A phenylalanine on the first helix of the target, duck ATPase family AAA domain-containing protein 2-like, sits among leucines and a valine, with charged residues nearby. A three-helix minibinder is modelled against this surface. Every structure and every gain or loss in binding here comes from computation, with no experimental check.

Target sequence: MLEEEEEDTLRELRIFLRDVTHRLATDRRFREFAKPVDPQKVPDYATRIKEPMDLSTVLTQIDSRQYLTAGDYLKDIDLICNNALEYYPDQRSTSEDVLFSPSLKKSVKRIDG

Starting binder: MKLTKEEFIEEMKEKFEEFKEEAEDIKEKARNNSNPREVIREVFRLAKKLLKMALRMIPRTDDDDAKEEFRELSQDFLIFLLILYLYYAFFRR

All mutations are in the binder. Each design is compared with the baseline, the best design up to that point.

Problem: What do L55I in helix 2 and R92A in helix 3 do together?

Solution: Predicted affinity increases, and both enter the baseline. The branched I55 keeps target L13 and trades E12 for F16, while position 92 has no stable contact before or after. The binder also shifts, so neither mutation can take sole credit.

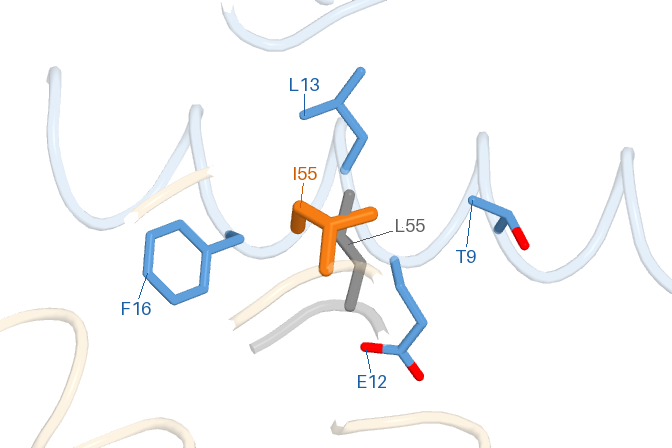
L55I beside target T9, E12, L13 and F16, with the old side chain gray, the new one orange and target residues blue. The close-ups each come from a single predicted structure, whose polar contacts are dashed; the description keeps to bonds found in a majority of the models.

Problem: How does I58L in helix 2 fare?

Solution: Computed binding goes down. Isoleucine rests against target E12, whereas leucine only grazes E12 and F16, suggesting that the position of the branch matters.

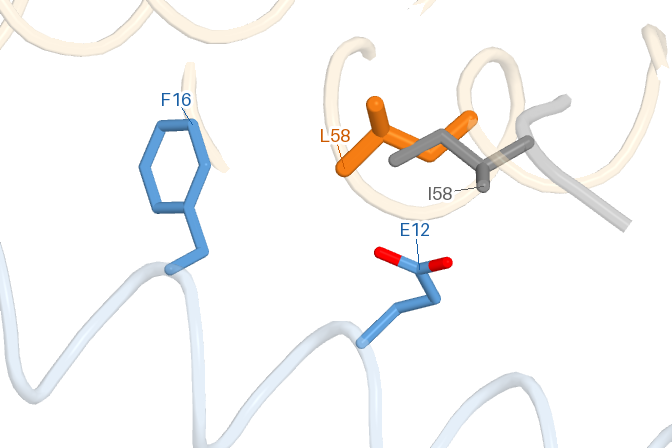
I58L with target E12 and F16.

Problem: What about the same swap in helix 3, I83L?

Solution: Predicted affinity is about level, and the baseline stays. Leucine keeps target R29 and F30 and adds L99 and L104, but binder F90 loses target F100, perhaps cancelling the gain.

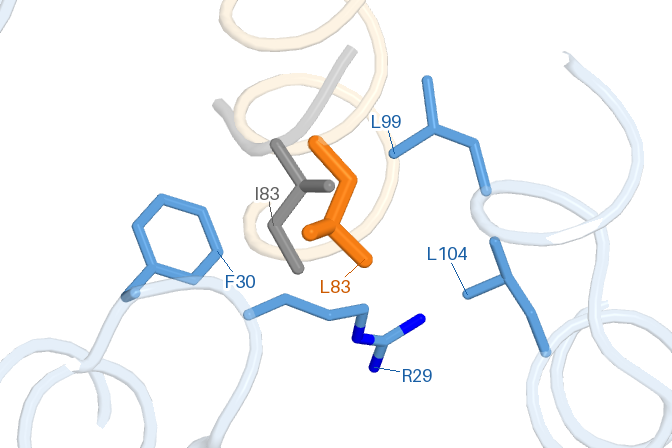
I83L near target R29, F30, L99 and L104, with the old binder overlaid on the new pose.

Problem: What follows from Q75N and F91I, both in helix 3?

Solution: The pair is strongly disfavored by the calculation, which finds no reliable binding pose. In the baseline, Q75 lies against target F16 and V20, and F91 against T94. The shorter asparagine may not reach its partners, though its effect is not isolated.

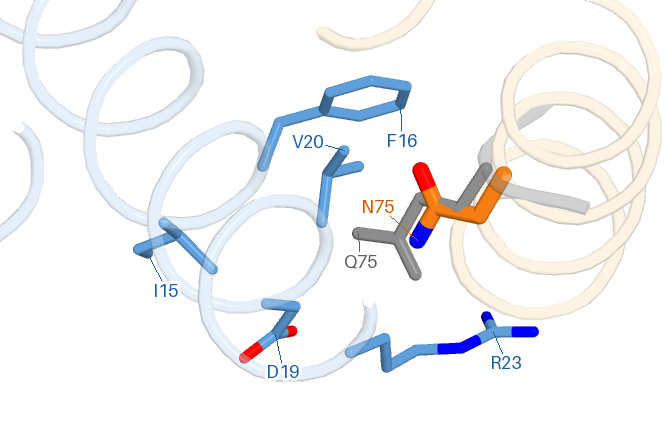
Q75N near target F16, D19 and V20, with the variant overlaid on the earlier pose.

Problem: How does L51Y in helix 2 perform with F90L in helix 3?

Solution: Predicted affinity decreases sharply, and the binder cannot be placed with confidence. Two nonpolar contact patches change at once: L51 meets target F16, L17 and A70, and F90 meets C81, A84, L85 and F100. Either mutation could be responsible.

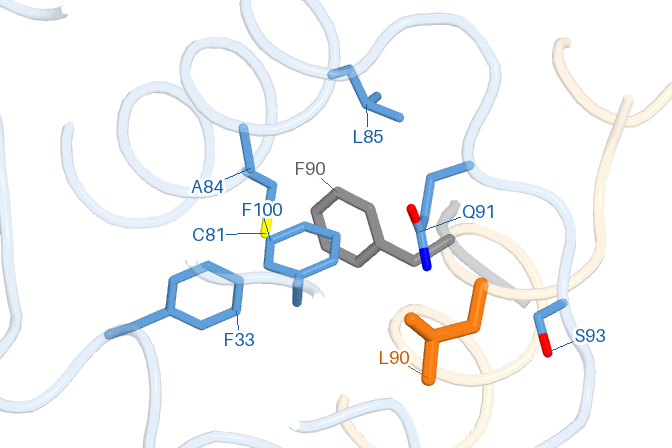
F90L near target C81, A84, L85 and F100, with the variant overlaid on the earlier pose.

Problem: What does L78F in helix 3 do?

Solution: It is predicted to strengthen binding and is carried forward. Leucine contacts only target V20, while phenylalanine also reaches F16 and Y73. The larger ring probably fills spare room between these aromatics.

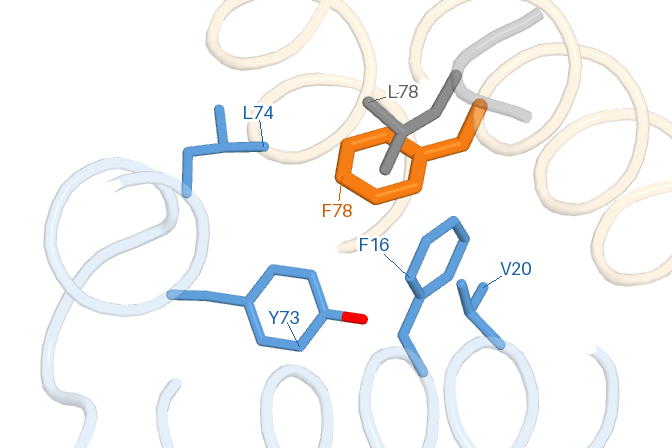
L78F with target F16, V20, Y73 and L74.

Problem: What happens with M12L in helix 1 and S74T in helix 3?

Solution: Computed binding falls steeply, leaving no dependable pose. M12 has no lasting target contact in the baseline, but S74 sits against target F16. Threonine's extra methyl may crowd that ring, although M12L could also contribute.

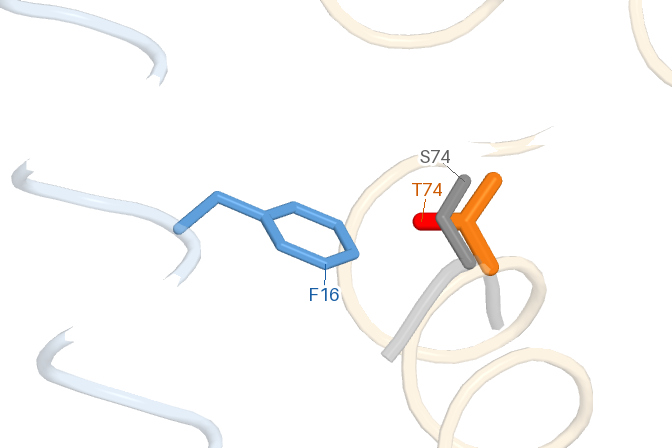
S74T beside target F16, with the variant overlaid on the earlier pose.

Problem: How does F90A in helix 3 compare?

Solution: It performs about equally in silico and is not kept. The ring's contacts with target L85, L99 and F100 disappear, and the binder shifts so that alanine meets target R92. The ring seems dispensable.

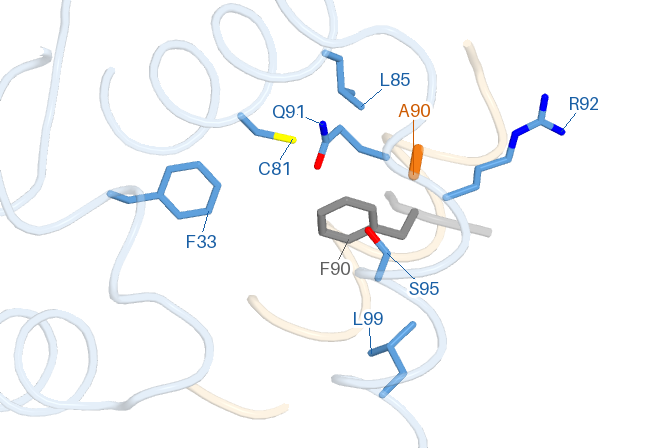
F90A amid target L85, R92 and L99.

Problem: What is the effect of I58E in helix 2?

Solution: Predicted affinity decreases greatly, and no convincing pose emerges. I58 only brushes target E12, but glutamate would put one negative charge beside another, so repulsion is a plausible cause.

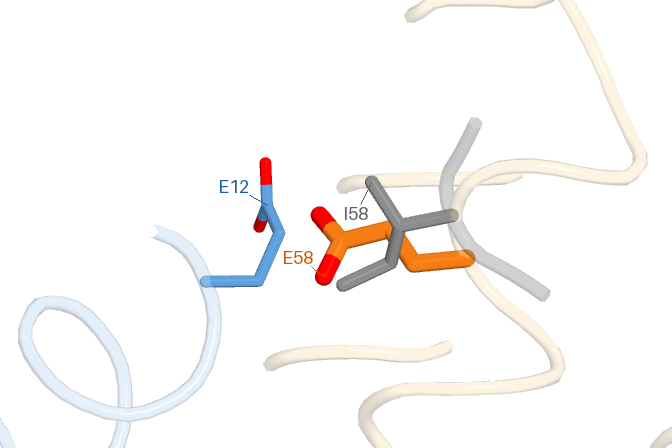
I58E beside target E12.

Problem: How does A89K in helix 3 fare?

Solution: It is favored by the calculation and joins the baseline. Alanine hardly reaches target C81 and L85. Lysine lays its hydrocarbon stem against both, while its amine forms a salt bridge with D78 and a hydrogen bond with N82.

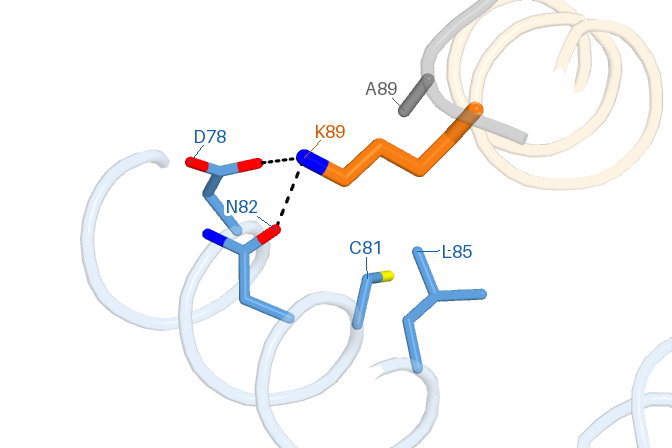
A89K with target D78, C81, N82 and L85.

Problem: What comes of E24S in helix 1 with F77L in helix 3?

Solution: Computed binding hardly moves, so neither is kept. Serine removes a negative charge near target D112, and position 77 trades target I111 for V108. Any relief of repulsion yields no net gain in this pairing.

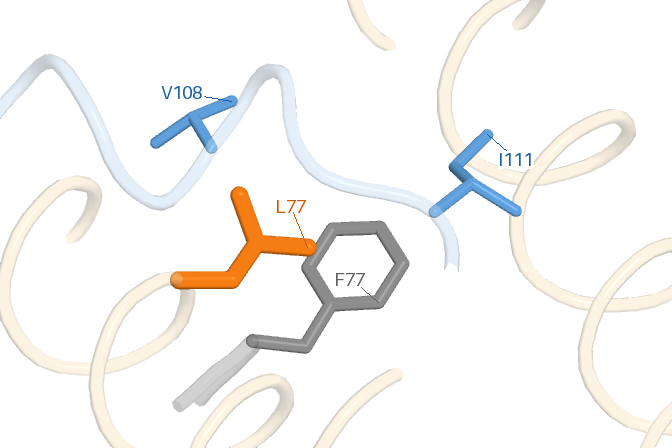
F77L with target V108 and I111.

Problem: What if L51Y in helix 2 is paired with L82M in helix 3?

Solution: The design underperforms in silico. Y51 keeps target L13, F16 and A70 and hydrogen-bonds to the L13 backbone, and M82 settles against target L24, F30 and L74, where leucine made only glancing contacts. However, binder K48, I55 and S74 each lose a contact, hinting that tyrosine displaces its neighbors.

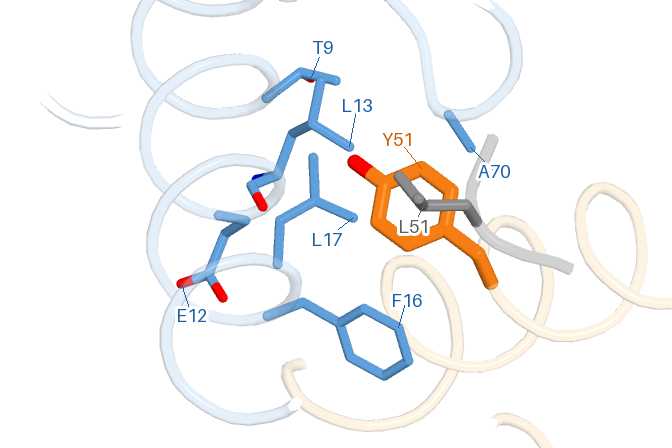
L51Y among target L13, F16, L17 and A70.

Problem: How do F44P in helix 2 and F80W in helix 3 perform?

Solution: Together they are predicted to weaken binding. F44 covers target L74 and D78, whereas proline scarcely reaches L74 and may distort the helix. W80 leaves target V108 and I111 for L104 and a hydrogen bond to the L99 backbone. Their separate effects are unknown.

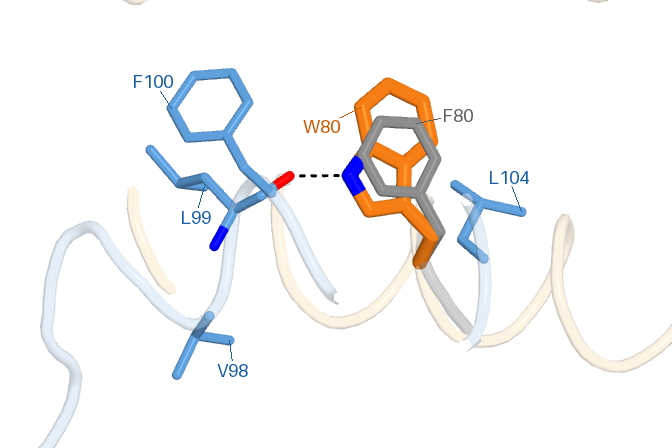
F80W near target L99 and L104, with the old binder overlaid on the new pose.

Problem: What does F91I in helix 3 do alone?

Solution: Predicted affinity is essentially unchanged, and the baseline stands. Isoleucine sits closer against target E96 than phenylalanine does. This tolerance casts suspicion on Q75N in the earlier pair, though the baseline has since changed.

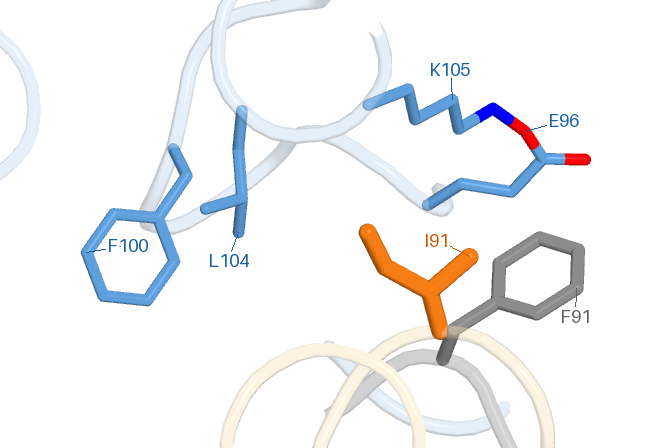
F91I with target E96, F100, L104 and K105.

Problem: What results from K20E in helix 1 and L86F in helix 3?

Solution: The design outperforms the baseline in silico and replaces it. L86 contacts only target F30, while F86 adds F33, I77 and C81. Position 20 loses its hydrogen bond to the target D112 backbone, and binder K13 gains a salt bridge with D112. Fuller packing by the ring is a likely but unisolated cause.

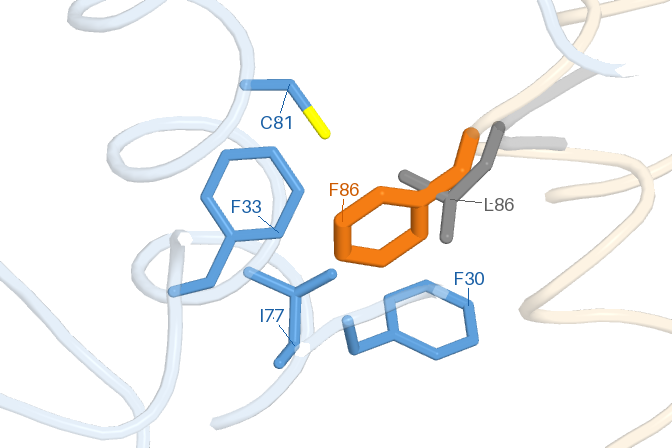
L86F among target F30, F33, I77 and C81, with the old binder overlaid on the new pose.

Problem: How does I83T in helix 3 compare?

Solution: Computed binding holds roughly steady, and the mutation is dropped. The smaller, more polar threonine keeps target F30 but loses V98, a contact that appears to matter little.

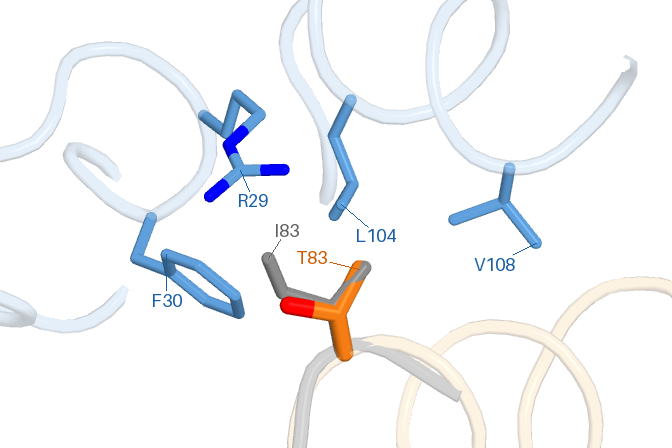
I83T near target R29 and F30, with the old binder overlaid on the new pose.

Problem: What about F16L in helix 1 with P59A in helix 2?

Solution: The calculation has no clear preference, so the baseline remains. Binder position 16 lets go of target V108 and I111, and position 59 of target E12. A new hydrogen bond from binder Q75 to the target F16 backbone may compensate.

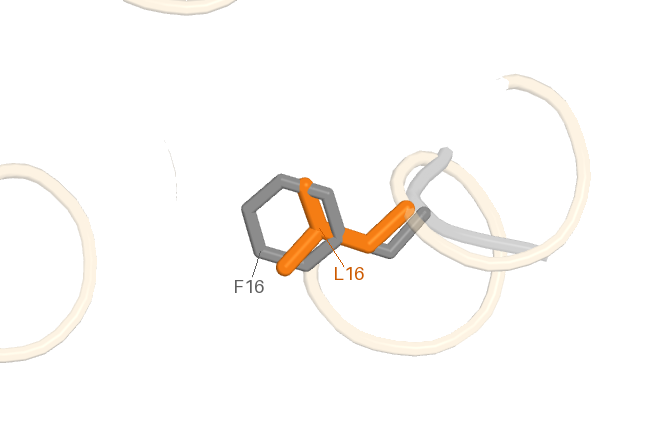
F16L with the old binder overlaid on the new pose and no target residue close enough to draw.

Problem: What is the effect of K89L in helix 3?

Solution: Predicted affinity decreases. Leucine contacts target C81 and L85 but cannot make the salt bridge with D78 or the hydrogen bond with N82. Lysine's advantage over both alanine and leucine therefore probably lies in its charged tip.

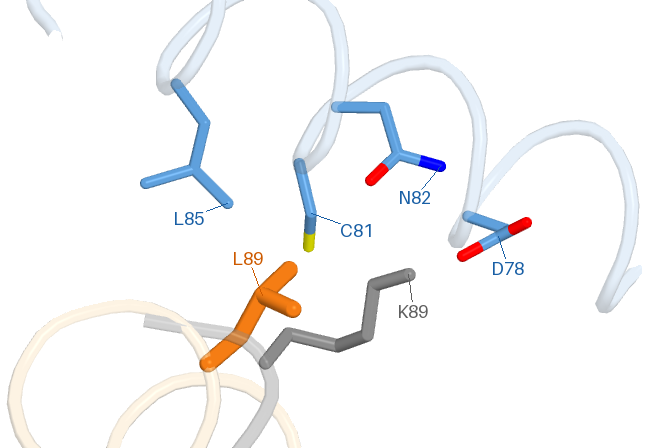
K89L with target D78, C81, N82 and L85.

Problem: How does F90V in helix 3 fare?

Solution: Computed binding is much the same, and valine is not adopted. Position 90 trades target F33, A84 and L85 for C81, while binder F91 picks up F33, possibly filling in.

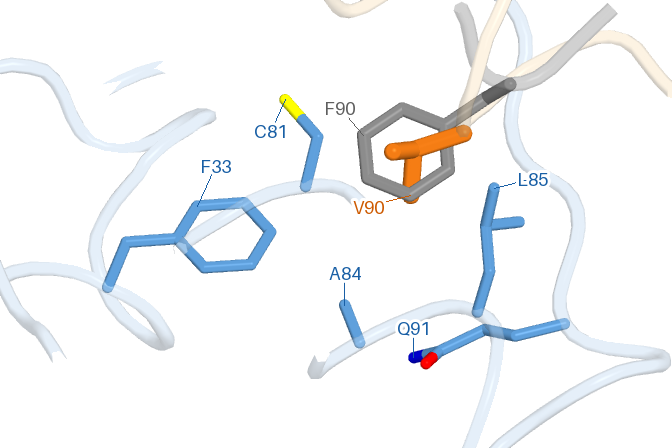
F90V among target F33, C81, A84 and L85.

The best design overall carries K20E, L55I, L78F, L86F, A89K and R92A. It has a confidently modelled interface and is predicted to bind far more strongly than the start.

Final binder: MKLTKEEFIEEMKEKFEEFEEEAEDIKEKARNNSNPREVIREVFRLAKKLLKMAIRMIPRTDDDDAKEEFRELSQDFFIFLLILYFYYKFFAR

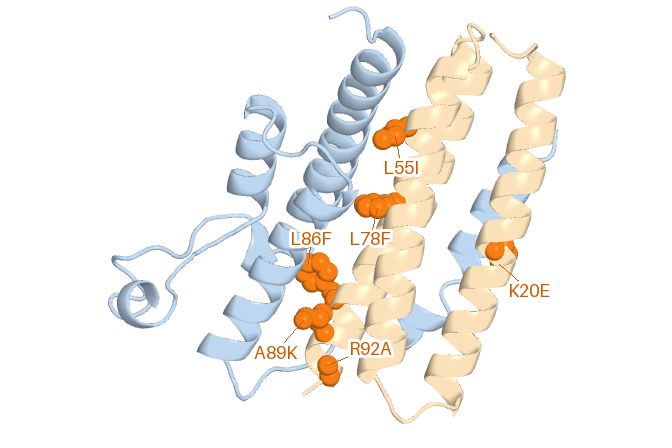
The final complex, with the target pale blue, the binder pale orange and side chains that differ from the start as orange spheres.

Against this target, the predictions favor a nonpolar core with well-matched charges at its edge. Binder helix 3 carries most of the interface. It benefits from phenylalanine at 78, against target F16, V20 and Y73, and probably at 86, against target F30, F33, I77 and C81. Lysine at 89 suits target D78 and N82. In helix 2, the favored design has leucine at 51 and isoleucine at 55 and 58, facing the target's first helix. Binder positions 83, 90 and 91 tolerate smaller side chains.

The calculations argue against glutamate or leucine at 58 and against losing the charge at 89. They also caution against L51Y, S74T, Q75N and F44P, though these appear only in pairs.